Q: The target is a TIGR02301 family protein from unclassified Oceanicaulis, possibly one domain of it: MRPLILAFGLMLAFAPLGEAQKLVRPPEYQDPYPVESLARVMGEMHYLDFACKGRQSQAWRDAMVELLDHEAPTRGGYRQRLVDRFNEGFRIQERRSPRCGAEEEMVRQTLAIEGEALSEQLRRTYLQ

The starting nanobody, numbered sequentially like the target, is: EVQLVESGGGLVQAGGSLRLSCVASGINANLYRAAWYRQPPGNERDWVATIASRYTGYADSVKGRFTVSRDNAKNTLYLQMNSLEPEDTATYYCWDFDSDIWGQGTLVTVSS

In silico complex, binder last:
């Protein structure tokens, strides 16, 4: 159930686009802990929203709850490790303290690429 | 002491190719998460390409023409630019995400 649900959720996210994306495939290397890395990226994004879009934004925290419910629905060490990675990501960007505006957008752009790549890795893993 | 040094810019005819290099020195600039930006004359700095977790992403205007890559052994980030157009004329900058350090830039001029 859990692997099938994650695979279906990831499959519903279409990335539009043309021929060039199909020609440039991800490298042979894959992240060994993609769910933990994704949790960290979500934490980094959450700080950016907290600092620059206001404390009311909960989009990344809500996404993290969904990740936890799919990947680690039972309380235990793995669930806690994912929470720890999210909080680590938040602290990384908190220490960096990017200025809102252009600097924040540069940081956000890089994190978006990383997060999209991790999500695509998970999708391929579950479909195969 | 930590620097990013871009090179490989120059004058090229439309349709030509260039390969830019960005060499990182020092222990804090790792180019593991890194990006190329460019600043056309009289304009703001625009995103070009990013490498992160060995995955790559590109601005729509350069997809299929530009390829970003990294050589870990040389601590070097590359931008292979093919099918260059006059609109690609800009100063190209390398940026290391983790250290938040920019290079000084390398000028690319694409003539008709």
């Amino acid at each position: 159930m859990r692997p099938l649900i994650l695979a279906f959720g990831l499959m519903l996210a279409f990335a539009p686009l043309g021929e060039a994306q199909k020609l440039v495939r991800p490298p042979e290397y894959q992240d060994p802990y993609p769910v933990e890395s994704l949790a960290r990226v979500m934490g980094e994004m959450h700080y950016l929203d907290f600092a620059c879009k206001g404390r009311q934004s909960q989009a990344w925290r809500d996404a993290m709850v969904e990740l936890l419910d799919h990947e680690a629905p039972t309380r235990g060490g793995y669930r806690q490790r994912l929470v720890d990675r999210f909080n680590e990501g938040f602290r990384i960007q908190e220490r960096r303290s990017p200025r809102c505006g252009a600097e924040e957008e540069m940081v956000r752009q890089t994190l978006a690429i990383e997060g999209e790549a991790l999500s695509e890795q998970l999708r391929r893993t579950y479909l195969q | 002491e930590v620097q990013l040094v871009e090179s490989g810019g120059g004058l090229v005819q439309a349709g030509g190719s260039l390969r830019l290099s960005c060499v990182a020195s020092g222990i804090n600039a790792n180019l593991y998460r890194a990006a190329w930006y460019r600043q056309p004359p009289g304009n703001e700095r625009d995103w070009v390409a990013t490498i992160a977790s060995r995955y790559t992403g590109y601005a729509d205007s350069v997809k299929g023409r530009f390829t970003v890559s990294r050589d870990n052994a040389k601590n070097t980030l590359y931008l292979q630019m093919n099918s260059l157009e006059p609109e690609d004329t800009a100063t190209y900058y390398c940026w290391d995400f983790d250290s938040d350090i920019w290079g000084q830039g390398t000028l690319v001029t694409v003539s008709s």

A: All structures and binding effects here are computed predictions, not measurements.

Q: What does F97Y+D100K do in the binder's CDR3?

A: The modelled interaction gets much stronger, making this mutant the running best. Y97 keeps the backbone hydrogen bond to target R96 and packing against V107 and T110, loses L111, and adds a hydrogen bond to Q93. Binder D100 paired with target R96 but sat near the like-charged E103; K100 instead forms a salt bridge with E104 and hydrogen bonds to S97 and the R96 backbone. The pose also shifts, so neither substitution can take sole credit.

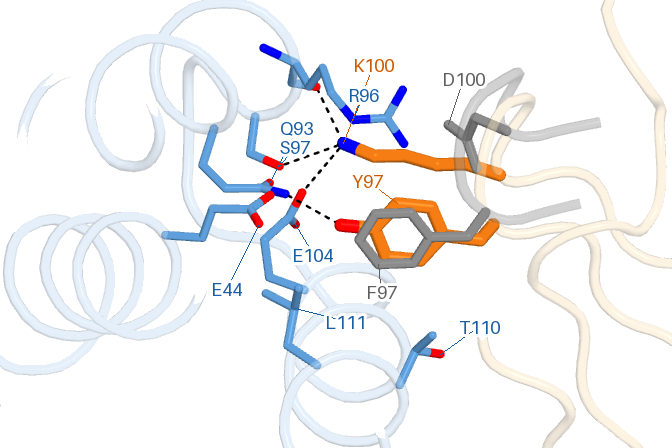
F97Y+D100K near target Q93, R96 and E104, with old side chains gray, new ones orange and target residues blue. The close-ups each come from a single predicted structure, whose polar contacts are dashed; a bond that most other predictions lack is treated as absent in the text.

Q: What about T50M+R54Y in CDR2?

A: The modelled interaction becomes much weaker, and the pair is dropped. Binder T50 lay against target T110 and I113, and the mutant has no reliable pose. Methionine may crowd that spot, though the tyrosine could also be responsible.

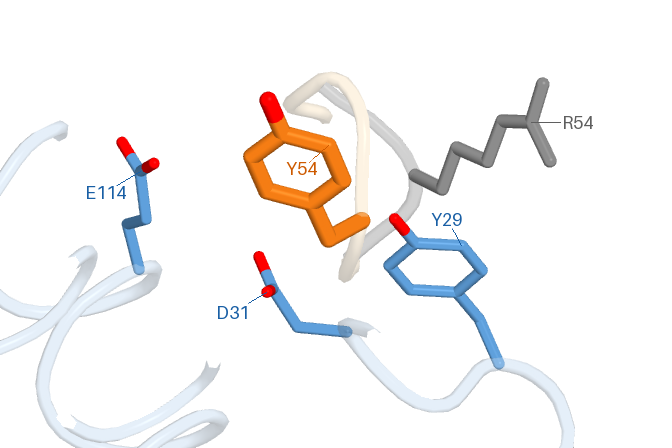
R54Y overlaid on the earlier pose, near target Y29, D31 and E114.

Q: And Y55N+D98Q, spanning CDR2 and CDR3?

A: This weakens the modelled interaction, so the running best stands. Binder Y55 covered target Y29, E114 and A117, whereas the smaller asparagine reaches only A117. Neutral Q98 also gives up the salt bridge D98 made with target R96. Either loss could matter.

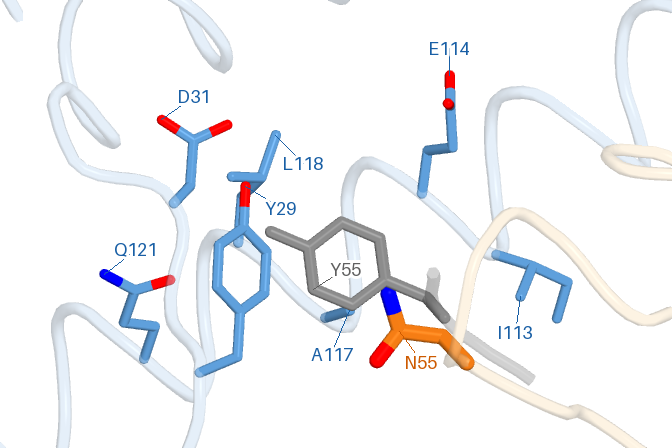
Y55N near target Y29, E114 and A117.

Q: How does A52V in CDR2 fare?

A: The modelled interaction gets stronger, and V52 joins the running best. Like alanine, valine rests against target I113 and E114, probably filling the space better with its extra methyl groups. Nearby, binder S53 gains target Y29, and Y55 trades E114 for I113 and E116. Binder K100 loses its links to target S97 and E104.

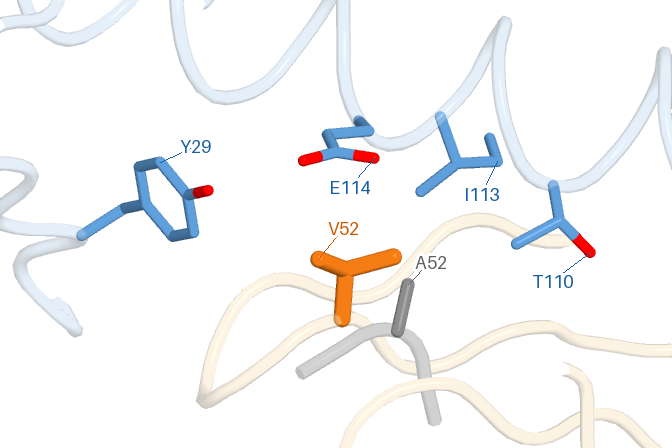
A52V near target I113 and E114.

Q: What happens with D98Q+S99N in CDR3?

A: It is rejected, with a much weaker modelled interaction and no dependable pose. Binder D98 only grazed target R96 and S99 had no stable contact, so the contacts do not explain this.

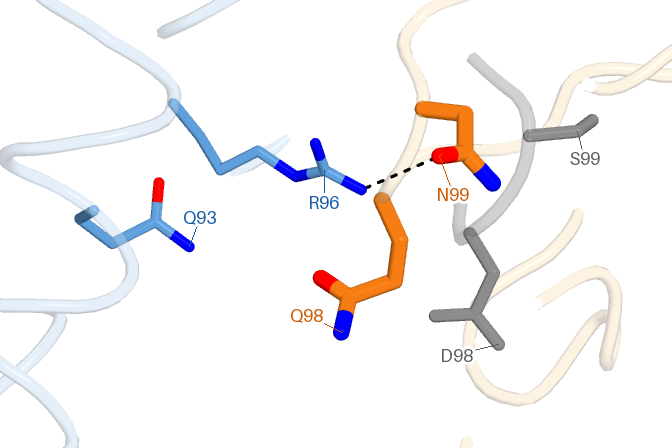
D98Q+S99N near target Q93 and R96.

Q: And S53D+Y55N in CDR2?

A: The modelled interaction weakens, and neither is kept. Binder S53 sat against target Y29, which aspartate hardly reaches. N55 holds only A117, losing the tyrosine's contacts with Y29, I113 and E116.

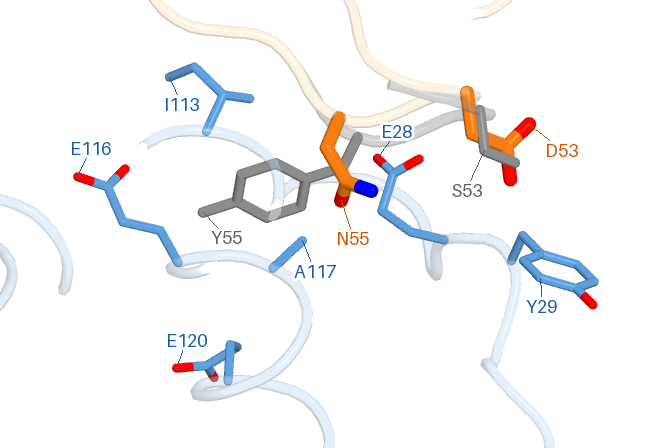
S53D+Y55N near target Y29, I113, E116 and A117.

Q: What about G57I+S99N, in CDR2 and CDR3?

A: The modelled interaction gets far weaker, so the pair is discarded. Binder G57 just brushed target I113; isoleucine presses against Q21, L23 and I113, while position 99 still makes no lasting contact. The pose shifts, pulling binder W47 off target Q109 and I113, and T50 off T110. The added bulk may displace this packing, although N99 could contribute.

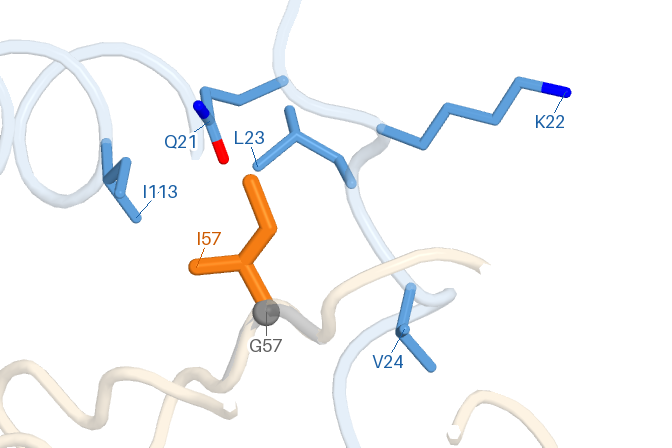
G57I near target Q21, L23 and I113, with the old binder overlaid on the new pose.

Q: What does W95Y+Y97F do in CDR3?

A: A much weaker modelled interaction, with no trustworthy pose, rules it out. Binder W95 covered target M106 and V107, and tyrosine offers a smaller hydrophobic face. F97 lacks the hydroxyl suited to bonding with target Q93. The two effects cannot be separated.

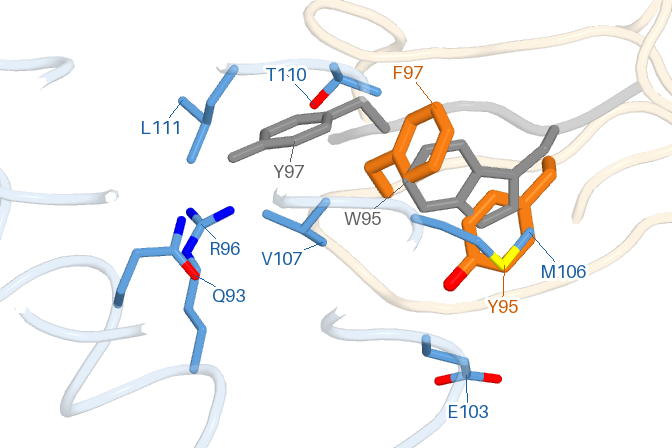
W95Y+Y97F near target Q93, M106 and V107.

Q: And S53N+Y55N in CDR2?

A: The modelled interaction is weaker, and the running best stays. Binder N53 meets target Y29 as serine did, but N55 again retains only A117. Every mutant with Y55N has lost ground, which suggests the ring matters, though the substitution is never isolated.

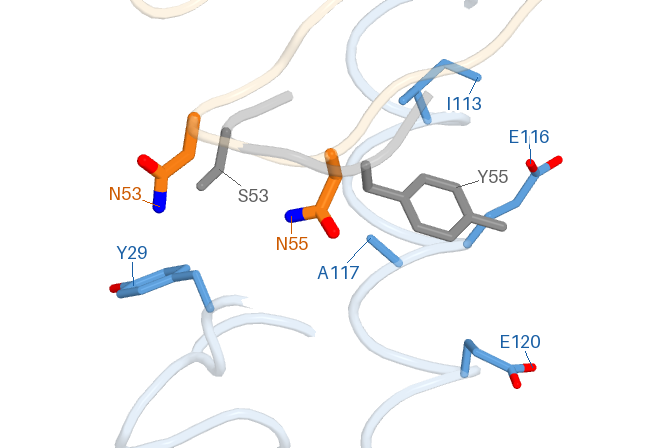
S53N+Y55N near target Y29, I113 and A117.

Q: How about R54L+K100N, in CDR2 and CDR3?

A: The modelled interaction strengthens, and both enter the running best. Binder R54 skimmed target P27 and E28, whereas leucine settles against P27. K100 bonded to the backbone of target R96 but put two positive charges close together; neutral N100 hydrogen-bonds to E103 instead. Relieving that repulsion may help, but either substitution could supply the gain. Binder W95 loses target V107.

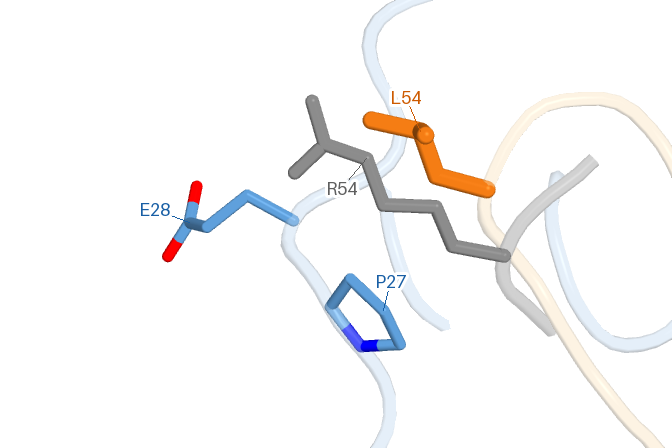
R54L near target P27 and E28.

Q: What about Y55F+N100Q in the same loops?

A: The modelled interaction gets much weaker, so both are left out. Binder F55 keeps the tyrosine's packing partners, while the longer Q100 loses the hydrogen bond to target E103. That points toward position 100, without excluding a role for the missing hydroxyl.

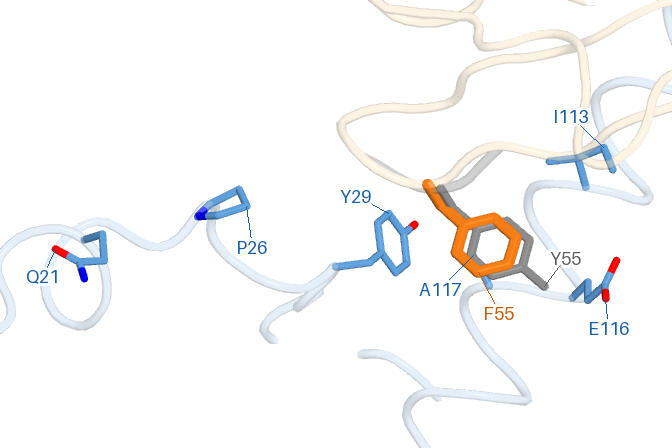
Y55F near target Y29, I113, E116 and A117.

Q: And S53T in CDR2?

A: The modelled interaction is essentially unchanged, and serine stays. Threonine, also small and polar, leans on target Y29 too, while binder L54 slips off target P27.

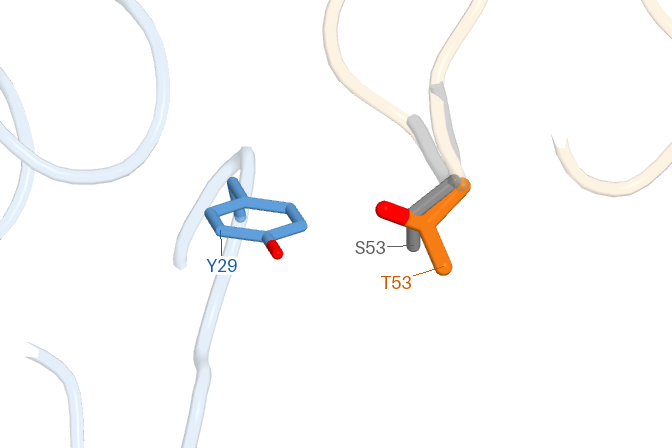
S53T beside target Y29.

Q: What does Y97S do in CDR3?

A: It makes the modelled interaction far weaker and is set aside. No credible pose emerges. Serine has a hydroxyl but is probably too short to reach target Q93 or replace the ring's packing against R96, V107 and T110.

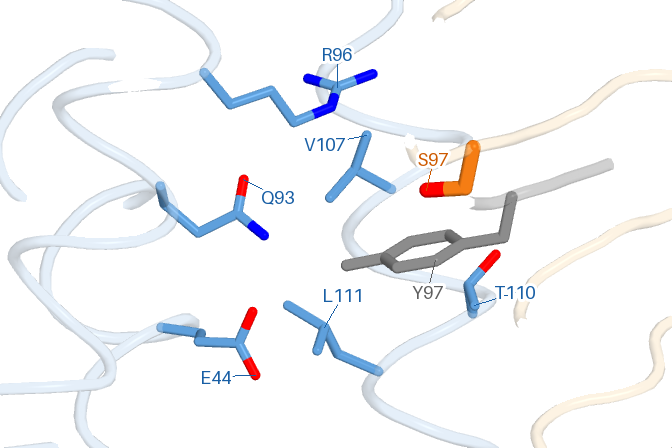
Y97S near target Q93, R96, V107 and T110.

Q: And T50H in CDR2?

A: The modelled interaction weakens sharply, leaving no reliable pose, so threonine remains. Its place against target T110 and I113 may be too tight for a ring, which would also fit the result for the mutant containing T50M.

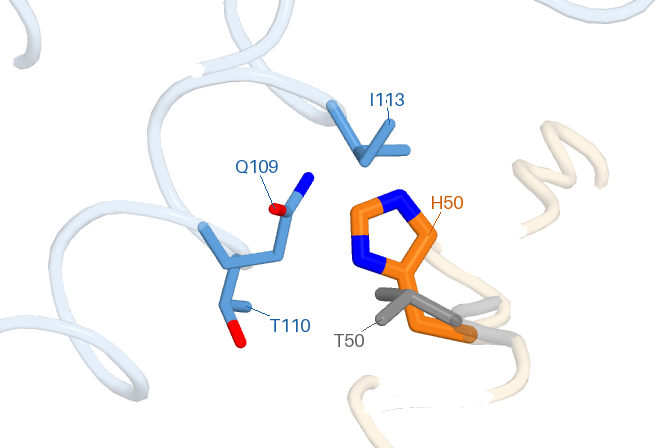
T50H overlaid on the earlier pose, near target T110 and I113.

Q: How does Y97N in CDR3 fare?

A: The modelled interaction gets weaker, and tyrosine is retained. Asparagine preserves the backbone hydrogen bond to target R96 and contact with T110, but loses the Q93 bond and packing on R96 and V107. Binder W95 regains target V107, apparently without making up the difference.

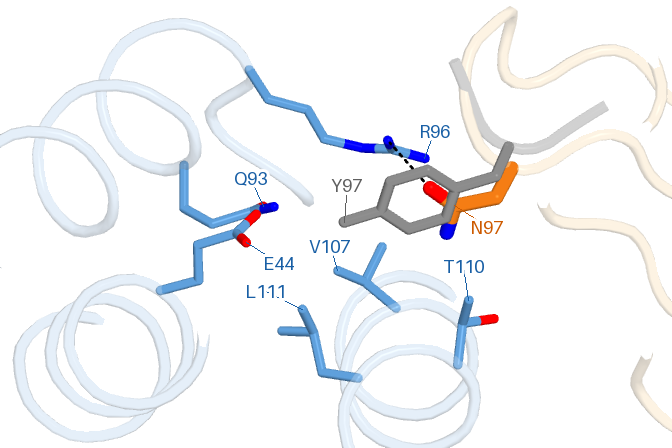
Y97N near target Q93, R96, V107 and T110.

Q: What about L54G in CDR2?

A: The modelled interaction holds about level, and leucine stays. Glycine gives up the contact with target P27 and only grazes P26 and Y29, so leucine's packing seems to contribute little.

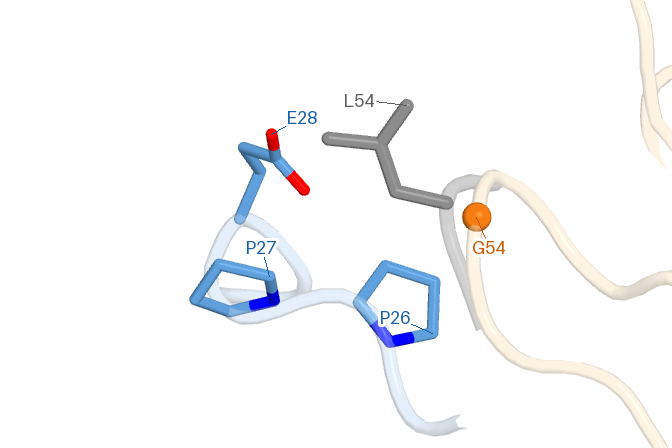
L54G near target P26 and P27.

Q: And Y55D+Y97W, in CDR2 and CDR3?

A: The modelled interaction becomes much weaker, with no dependable pose, and the pair is rejected. Binder D55 would replace a ring with a negative charge near target E116. W97 is bulkier than tyrosine and may not reproduce its bond to target Q93. Either could be responsible.

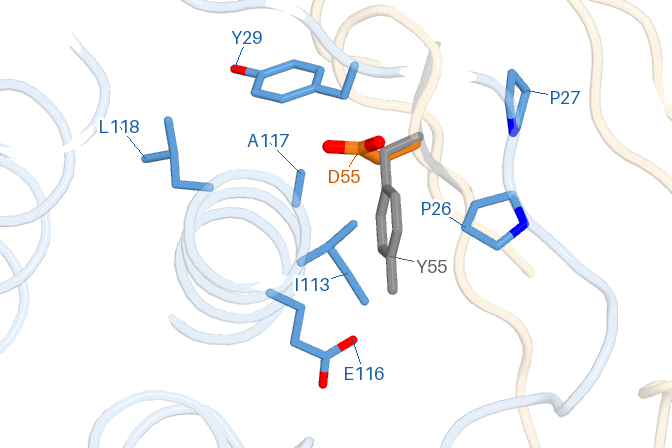
Y55D overlaid on the earlier pose, near target Y29, I113 and E116.

Q: Which design is best overall?

A: It carries A52V+R54L+F97Y+D100N, with a confidently predicted interface and a much stronger modelled interaction than the starting nanobody: EVQLVESGGGLVQAGGSLRLSCVASGINANLYRAAWYRQPPGNERDWVATIVSLYTGYADSVKGRFTVSRDNAKNTLYLQMNSLEPEDTATYYCWDYDSNIWGQGTLVTVSS

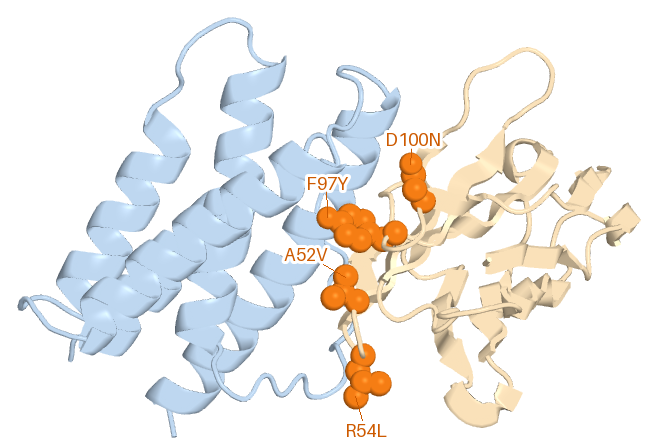
The final complex, with the target pale blue, the binder pale orange and side chains that differ from the start as orange spheres.

Q: What does this target want from a binder?

A: The predictions favor close packing along the target helix from M106 to A117. Binder Y37, W95 and W102 cover target M106, W47 meets Q109, and R33 pairs with E114. Against target T110 and I113, they favor compact threonine at binder position 50, with valine preferred over alanine at 52.

They also favor tyrosine at 97, combining ring packing with a hydrogen bond to target Q93. Less certainly, since these come from paired substitutions, they favor an aromatic ring at 55, across target Y29, I113, E116 and A117, and a short, neutral amide at 100 that bonds to E103. Binder position 53 accepts serine or threonine, and 54 leucine or glycine.

The predictions argue against histidine at 50 and small polar residues at 97. More tentatively, they disfavor bulk at 57, asparagine at 99 and shrinking the rings at 55 or 95.